Interviewer: What is the target, and where is the site?

Designer: It is a Pseudomonadota protein containing the C-terminal domain of the capsular polysaccharide assembling protein CapF, and the sequence here may be just one domain. The site spans several strands and nearby loops, and the binder is a nanobody. All structures and binding outcomes here are predicted rather than measured.

Interviewer: The target sequence is: MFEFDLMTKAKNWDVPYYIEPLVRHSDERGALFEAMRFTSQNIPTGGQVYVYTVEPGVRRGDHYHAKKMEWFSCVSGTVRLLMKTPQRDLVDEVLDSDAPKMVYAGPGTSHAVVNETGITAVVVAYASKEFDPSNPDTILEPAD

The starting nanobody is: EVQLVESGGGLVQAGGSLRLSCVASGITRLSSIMAWYRQPPGNERDWVATIYKKKTYYADSVKGRFTVSRDNAKNTLYLQMNSLEPEDTATYYCWDEFRMIWGQGTLVTVSS

Backbone model:
């Protein structure tokens, strides 16, 4: 009786952003967490997965997308996430891979990651559309 | 430390030409996707041109007048701007798509 009928169902992606903790499963062999579940989280298919590193002292991003939605998680190391919404709200979060989070950045929300640590960080990201070099959806905008 | 440094901006009369350069330091080669953006005074940043390996792409407003090119031996991206118009006045930025970095820009002013 108290199944998913009583719980919040599909995510509403018309918000400027959100950040949600992920469950990390670990034992003596390592760790696993599900960064994204397309159907159950109502994430659109047909997009593009990115994996990138952020070396110590590096800042990446400072842009938003006019149409693309983007989901990402720090899967190794730690980065500081900066975001600025279309309403000019500022977000400053720590993405620590030991307590992983999924970040959604909606259209118009500029974002940047900063590695203020001494070790390389790794980010896995998904964009709702593939990169189109003839019509890039990227607009340069500082996230702070 | 990785940096992109744009240069070659300045004041030019309408109908004139300029060549912008973007030199990358702290890396051994440019990314396969490099782009130019521009920010007109008081406006949002607009895409200008992209070079993806050997293919080039242009915004409609600059097609036929601007040419993007690269010299991998010099780690340099170029933008040749011909038949400049006052609406081309902007700060021009080099963008490395895969590294997700851009520089401080170089100002181009086109006077009538």
């Amino acid at each position: 009786m108290f199944e998913f009928d009583l719980m919040t169902k599909a995510k509403n992606w018309d918000v400027p952003y959100y950040i949600e903790p992920l469950v990390r499963h670990s034992d003596e062999r390592g760790a696993l967490f599900e960064a994204m579940r397309f159907t159950s989280q109502n994430i659109p298919t047909g997009g593009q997965v990115y994996v990138y590193t952020v070396e110590p002292g590096v800042r990446r991003g400072d842009h938003y997308h006019a149409k693309k939605m983007e989901w990402f998680s720090c899967v190794s190391g730690t980065v500081r996430l900066l975001m600025k919404t279309p309403q000019r709200d500022l977000v400053d979060e720590v993405l620590d891979s030991d307590a992983p989070k999924m970040v959604y950045a909606g259209p118009g929300t500029s974002h940047a990651v900063v590695n203020e640590t001494g070790i390389t960080a790794v980010v896995v990201a998904y964009a709702s559309k593939e990169f189109d070099p003839s019509n890039p959806d990227t607009i340069l905008e500082p996230a702070d | 430390e990785v940096q992109l440094v744009e240069s070659g901006g300045g004041l030019v009369q309408a109908g004139g030409s300029l060549r912008l350069s973007c030199v990358a330091s702290g890396i051994t080669r440019l990314s396969s996707i490099m782009a130019w953006y521009r920010q007109p005074p008081g406006n949002e940043r607009d895409w200008v041109a992209t070079i993806y390996k050997k293919k080039t792409y242009y915004a409609d407003s600059v097609k036929g007048r601007f040419t993007v090119s690269r010299d991998n031996a010099k780690n340099t991206l170029y933008l040749q701007m011909n038949s400049l118009e006052p609406e081309d006045t902007a700060t021009y930025y080099c963008w490395d798509e895969f590294r997700m970095i851009w520089g401080q820009g170089t100002l181009v002013t086109v006077s009538s």

Numbering runs sequentially along each chain, with no antibody scheme. What does the nanobody mutation p.Met100Gln do?

Designer: It is predicted to impair binding. Met100, in CDR3, lies against the target's Tyr52, Arg60 and His63 and forms a backbone-to-backbone hydrogen bond with its Gly61. Glutamine is similar in length but more polar. It yields no reliable model of the complex, so the cause is uncertain. Methionine stays.

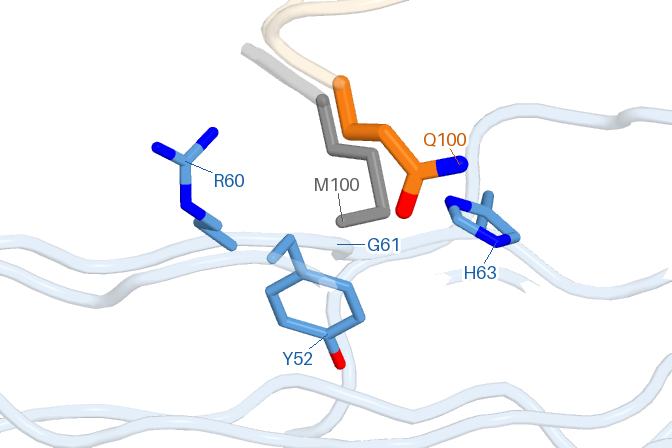
The site of p.Met100Gln, with the old side chain gray, the new one orange, and target Tyr52, Arg60, Gly61 and His63 blue. Dashes in these pictures mark polar contacts in a single prediction; some don't hold up in repeat predictions, and the text doesn't count them.

Interviewer: What about p.Tyr57Lys, in CDR2?

Designer: That is also predicted to impair binding. Tyr57 rests against the target's loop residues Pro133 and Ser134. With lysine, the nanobody cannot be placed confidently. A flexible, charged chain is plausibly a poor substitute for a flat ring against proline.

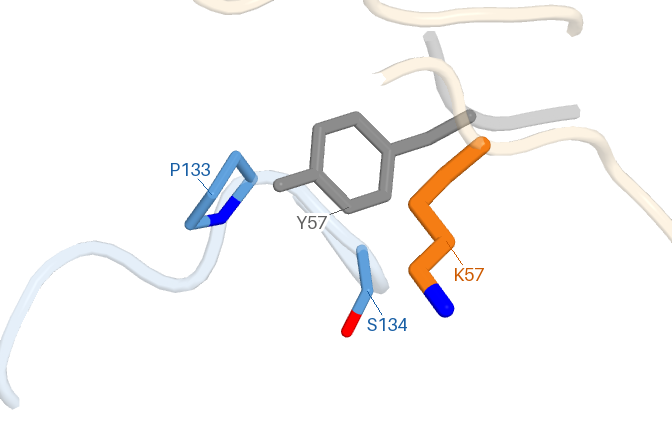
The mutation p.Tyr57Lys beside target Pro133 and Ser134.

Interviewer: And p.Tyr57Leu?

Designer: Leucine is predicted to impair binding too, and again the placement is uncertain. This suggests that hydrophobicity alone is not enough beside target Pro133, and that shape matters. The starting sequence remains the working design.

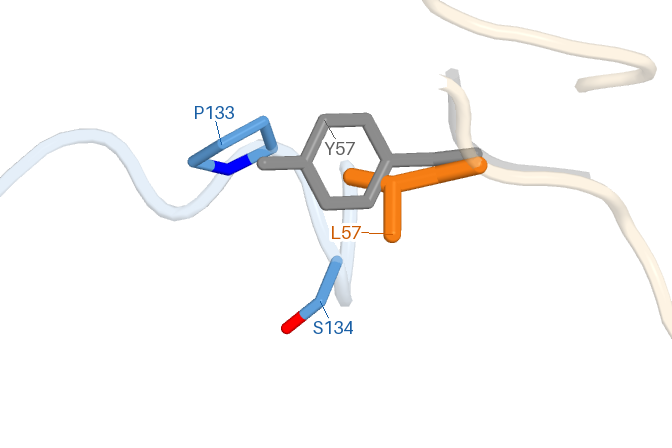
The mutation p.Tyr57Leu beside target Pro133 and Ser134.

Interviewer: How does p.Trp95Leu fare?

Designer: The prediction is impaired binding, so it is dropped. Trp95, in CDR3, spans target His63, Thr138 and Leu140. The leucine design has no dependable pose, but a much smaller side chain probably cannot cover the same surface.

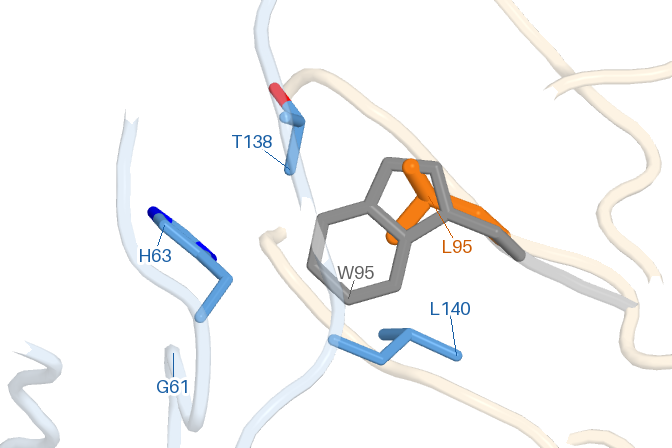
The mutation p.Trp95Leu with target Gly61, His63, Thr138 and Leu140.

Interviewer: What happens with p.Tyr52Phe in the nanobody's CDR2?

Designer: It is predicted to improve binding, and it enters the working design. Both rings touch target Pro133, so the contacts do not explain the gain. Removing the hydroxyl may spare the cost of partly burying a polar group.

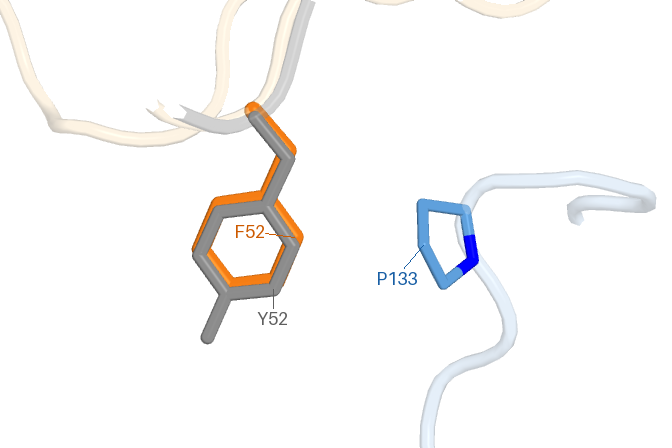
The mutation p.Tyr52Phe next to target Pro133.

Interviewer: What about p.Ser32Asp together with p.Met100Asp?

Designer: Predicted binding is about unchanged, and neither is kept. Position 32, in CDR1, makes no stable target contact either way. Asp100 hydrogen-bonds to target His63 but gives up methionine's contacts with target Tyr52, Arg60 and Gly61.

The nanobody also shifts. Its Thr50 gains a hydrogen bond to the backbone of target Pro133, and its Trp95 reaches target Phe131. Meanwhile its Tyr37 loses packing against target Thr138 and Leu140, and its Glu44 loses a hydrogen bond to target Tyr64. Gains and losses may cancel.

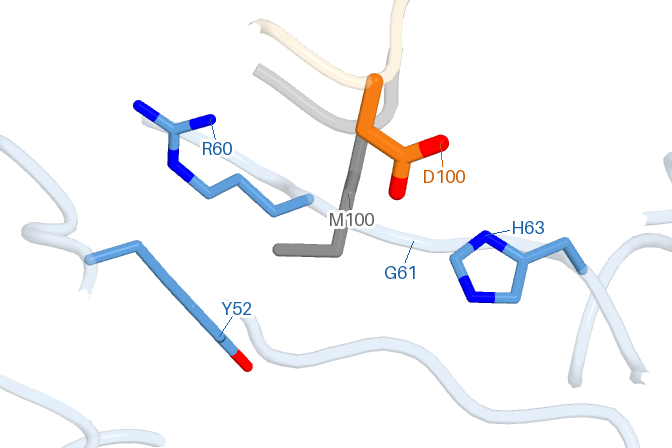
The mutation p.Met100Asp with target Tyr52, Arg60, Gly61 and His63.

Interviewer: And p.Phe52Glu with p.Met100Gln?

Designer: This pair is predicted to impair binding severely, leaving no trustworthy pose. A charge replaces the ring beside target Pro133, and an amide replaces methionine's nonpolar end near target Arg60. Glutamine was already unfavorable in the starting design, and glutamate may add to the harm.

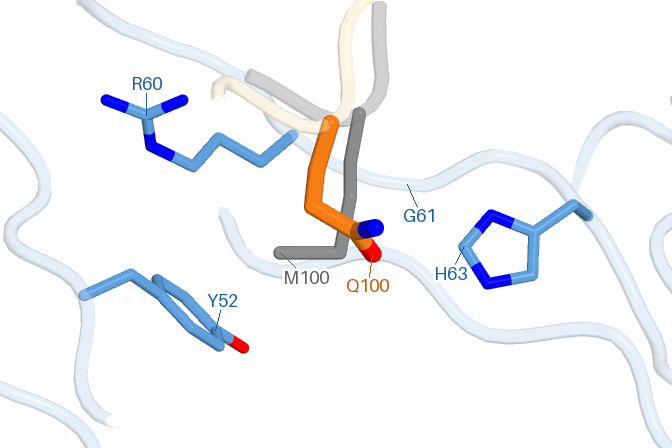
The mutation p.Met100Gln with target Tyr52, Arg60, Gly61 and His63.

Interviewer: What does p.Trp95Pro do?

Designer: Proline is predicted to impair binding, with no reliable placement. It removes the broad ring that meets target His63, Thr138 and Leu140, and it could also distort the backbone at the base of CDR3.

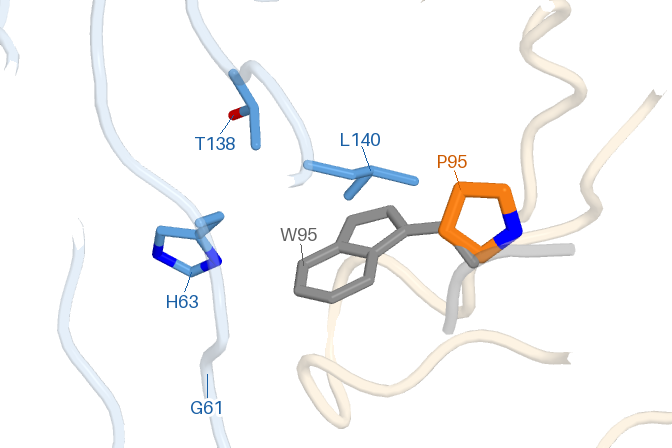
The mutation p.Trp95Pro with target Gly61, His63, Thr138 and Leu140.

Interviewer: How about p.Glu97Tyr, also in CDR3?

Designer: This mutation is predicted to improve binding and joins Phe52 in the working design. Both glutamate and tyrosine contact target Phe131, but an aromatic ring probably suits that nonpolar partner better than a carboxylate does.

Elsewhere in the nanobody, Trp95 trades target His63 for Phe131, Met100 reaches target Tyr50, and Thr50 hydrogen-bonds to the backbone of target Pro133, while Phe52 loses its close contact with that proline.

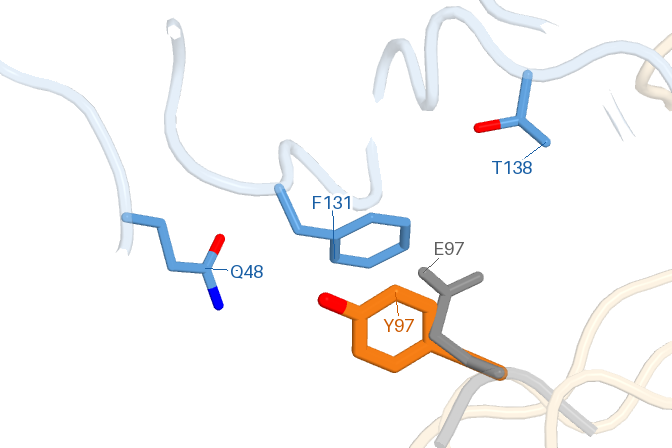
The mutation p.Glu97Tyr among target Gln48, Phe131 and Thr138.

Interviewer: What comes of p.Tyr57Arg?

Designer: It is predicted to impair binding sharply and is set aside. The complex is too uncertain to read new contacts from. As with lysine, a long, positively charged chain seems ill suited to replace the ring against target Pro133 and Ser134.

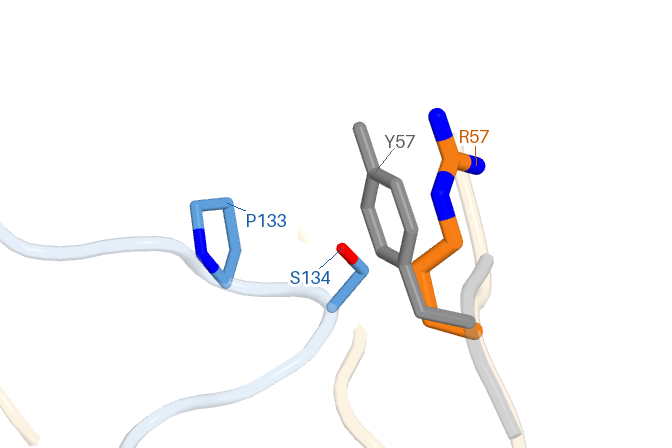
The mutation p.Tyr57Arg beside target Pro133 and Ser134.

Interviewer: And p.Thr50Ile with p.Tyr57Phe, both in CDR2?

Designer: Together they are predicted to improve binding greatly, and both enter the working design. Ile50 gives up threonine's hydrogen bond to the backbone of target Pro133, but still touches that proline and now reaches target Pro136. Phe57 keeps the ring against target Pro133 and Ser134. The nanobody's framework residues Glu44 and Asp46 also gain contact with target Ile139.

A more nonpolar face plausibly suits these prolines, although neither mutation can be credited alone.

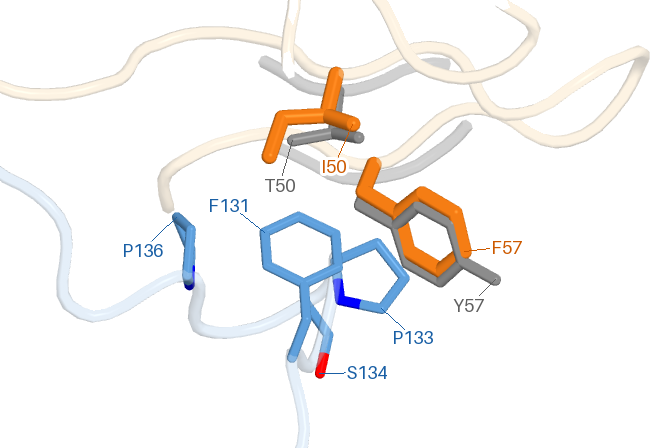
The mutations p.Thr50Ile and p.Tyr57Phe with target Phe131, Pro133, Ser134 and Pro136.

Interviewer: What follows from p.Phe57Ala?

Designer: Alanine is predicted to impair binding. It still touches target Ser134 but no longer Pro133. The nanobody's Ile50 exchanges target Pro136 for Phe131, and its Phe52 returns to target Pro133, apparently without making up for the missing ring. Phe57 stays.

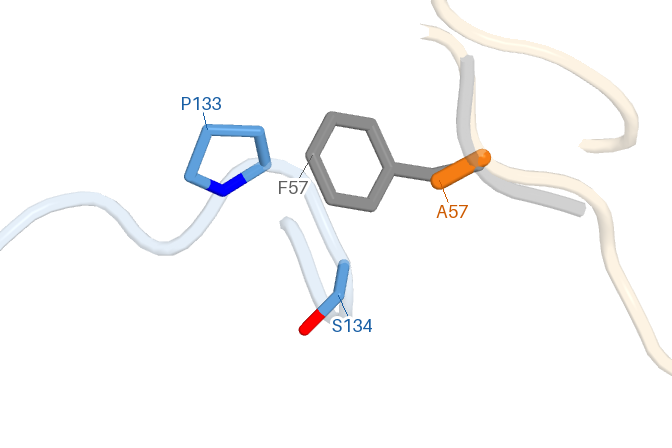
The mutation p.Phe57Ala beside target Pro133 and Ser134.

Interviewer: How does p.Trp95Tyr compare with the working design?

Designer: It is predicted to impair binding substantially. Tryptophan covers target Phe131, Thr138 and Leu140, whereas tyrosine retains only Leu140. In the framework, Tyr37 loses packing against target Thr138, and Arg45 loses a hydrogen bond to the backbone of target Leu140 and its salt bridge with target Glu141. The smaller ring seems unable to support this region.

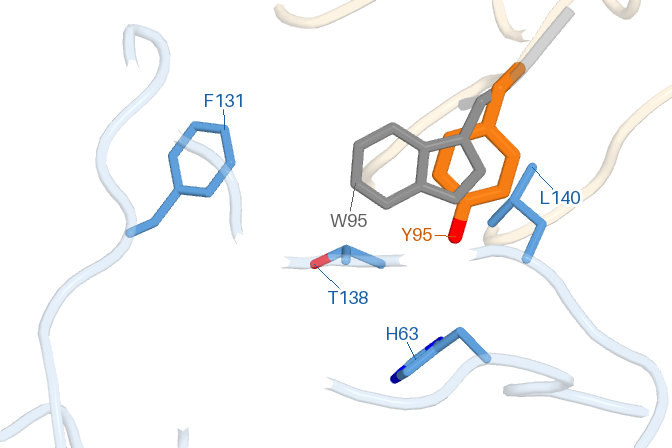
The mutation p.Trp95Tyr with target His63, Phe131, Thr138 and Leu140.

Interviewer: What about p.Tyr97Leu?

Designer: The prediction is greatly impaired binding. Leucine still meets target Phe131, and the nanobody's Met100 gains packing against target Gly61. However, its Trp95 loses Phe131, and its Arg45 loses that same hydrogen bond and salt bridge. Tyrosine may help seat the wider interface in a way that leucine does not.

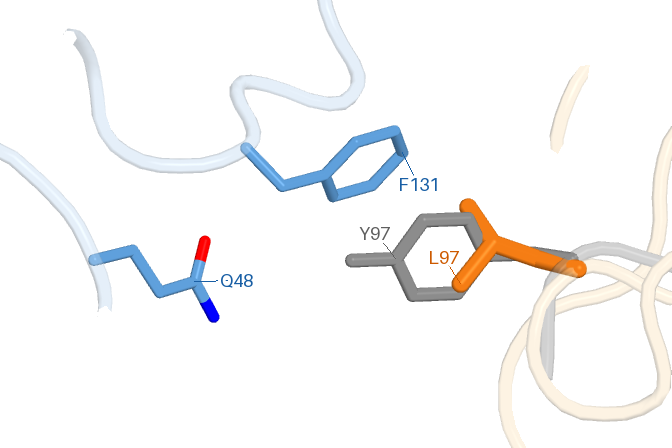
The mutation p.Tyr97Leu near target Gln48 and Phe131.

Interviewer: And p.Ile101Val, in CDR3?

Designer: It is predicted to impair binding. Ile101 only grazes target Arg59, and valine makes no lasting contact. The neighboring framework residue Trp102 also loses touch with target Glu141. These small changes explain little, though isoleucine may help position its neighbor.

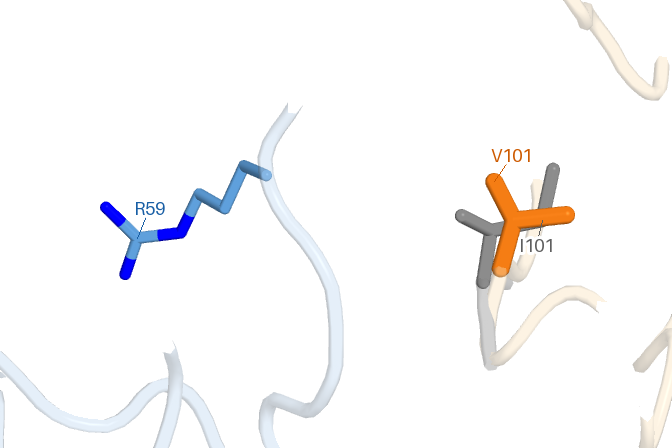
The mutation p.Ile101Val near target Arg59.

Interviewer: What happens when p.Phe57Asp is combined with p.Tyr97Ile?

Designer: The combination is predicted to impair binding heavily, and no credible pose emerges. It removes the rings facing target Pro133 and Phe131. Either loss could matter, given the earlier designs, but their effects cannot be separated here.

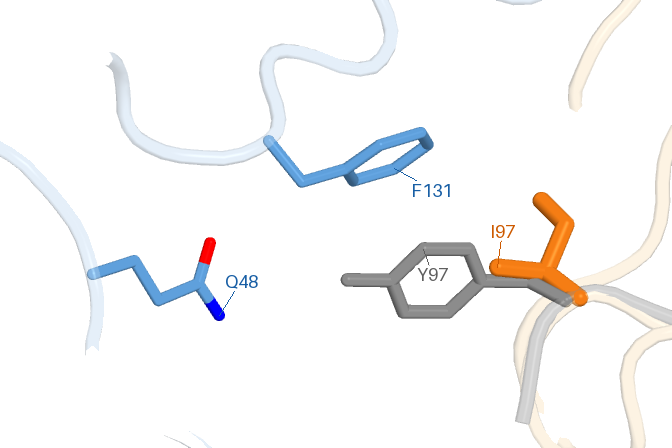
The mutation p.Tyr97Ile, laid onto the earlier design's pose, near target Gln48 and Phe131.

Interviewer: How does p.Tyr97Trp fare?

Designer: Tryptophan is predicted to impair binding strongly. It keeps target Phe131 and adds Pro136 and Thr138, while the nanobody's Met100 gains packing against target Gly61. Yet, as with leucine, Trp95 loses target Phe131, and Arg45 loses a hydrogen bond to target Leu140 and the salt bridge to Glu141. The larger ring may gain its contacts at the expense of others, and Tyr97 stays.

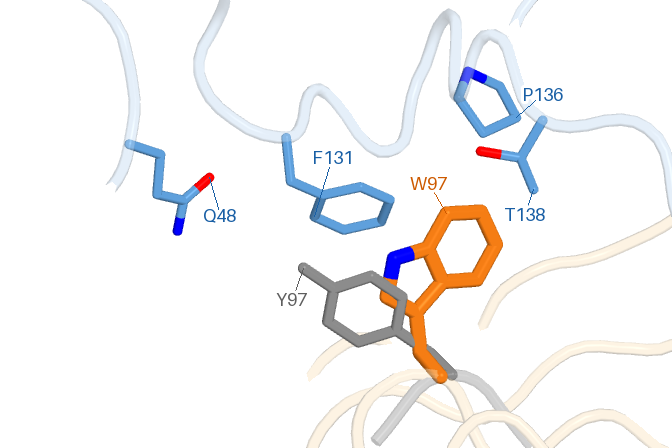
The mutation p.Tyr97Trp among target Gln48, Phe131, Pro136 and Thr138.

Interviewer: And p.Ile33Asp with p.Phe52Trp?

Designer: These mutations are predicted to impair binding. Ile33, in CDR1, touches target Phe131, while aspartate has no stable partner. Trp52 lies against target Phe131 and Pro133, where phenylalanine only brushed the proline.

The nanobody's Phe98 gains a backbone hydrogen bond to target Arg60, and its Met100 settles against target Gly61. But its Tyr37 loses packing against target Thr138, and its Arg45 again loses the hydrogen bond and salt bridge. The losses seem to outweigh the gains, with neither mutation singled out.

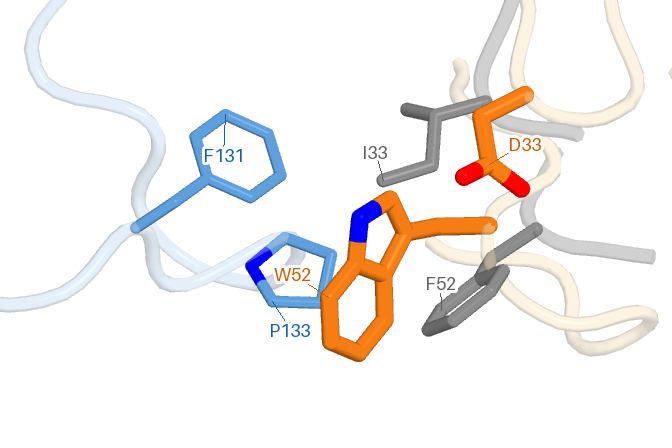
The mutations p.Phe52Trp and p.Ile33Asp with target Phe131 and Pro133.

Interviewer: Which design is best overall?

Designer: The one carrying p.Thr50Ile, p.Tyr52Phe, p.Tyr57Phe and p.Glu97Tyr. Together these are predicted to improve binding greatly over the start, with a confidently modelled interface.

Its sequence is: EVQLVESGGGLVQAGGSLRLSCVASGITRLSSIMAWYRQPPGNERDWVAIIFKKKTFYADSVKGRFTVSRDNAKNTLYLQMNSLEPEDTATYYCWDYFRMIWGQGTLVTVSS

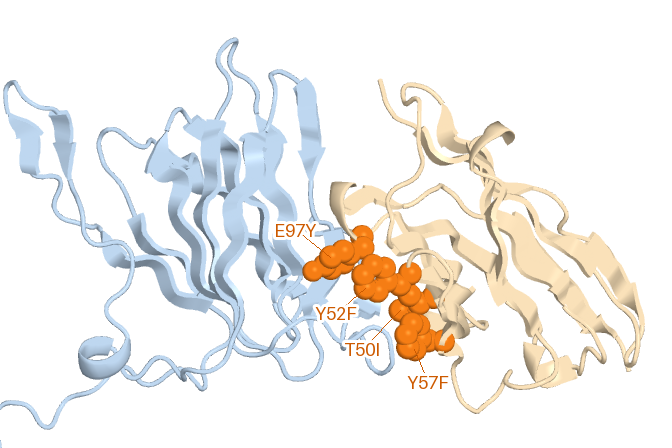
The whole final complex, with the target pale blue, the nanobody pale orange and the side chains that differ from the start as orange spheres.

Interviewer: So what does this target want from a binder?

Designer: The predictions favor a largely nonpolar, aromatic face against the target loop carrying Phe131, Pro133 and Pro136. On the nanobody, that means a ring at 57, best as phenylalanine paired with isoleucine at 50, and phenylalanine over tyrosine at 52. Around target Phe131, they favor tryptophan at 95 and tyrosine at 97, with Ile33 alongside.

Along the target's strands, they favor keeping the nanobody's Met100 and Ile101, although aspartate at 100 is tolerated together with Asp32. The nanobody's Tyr37, Arg45 and Trp102 hydrogen-bond to the target backbone at Thr138, Leu140 and Asp62, respectively. These framework residues are never mutated here, so their importance is inferred, but several poorer designs lose Arg45's salt bridge to target Glu141.

The predictions disfavor charged or aliphatic side chains at 57, smaller ones at 95, and leucine or tryptophan at 97. Extra local contact is not favored when it comes with losses across the rest of the interface.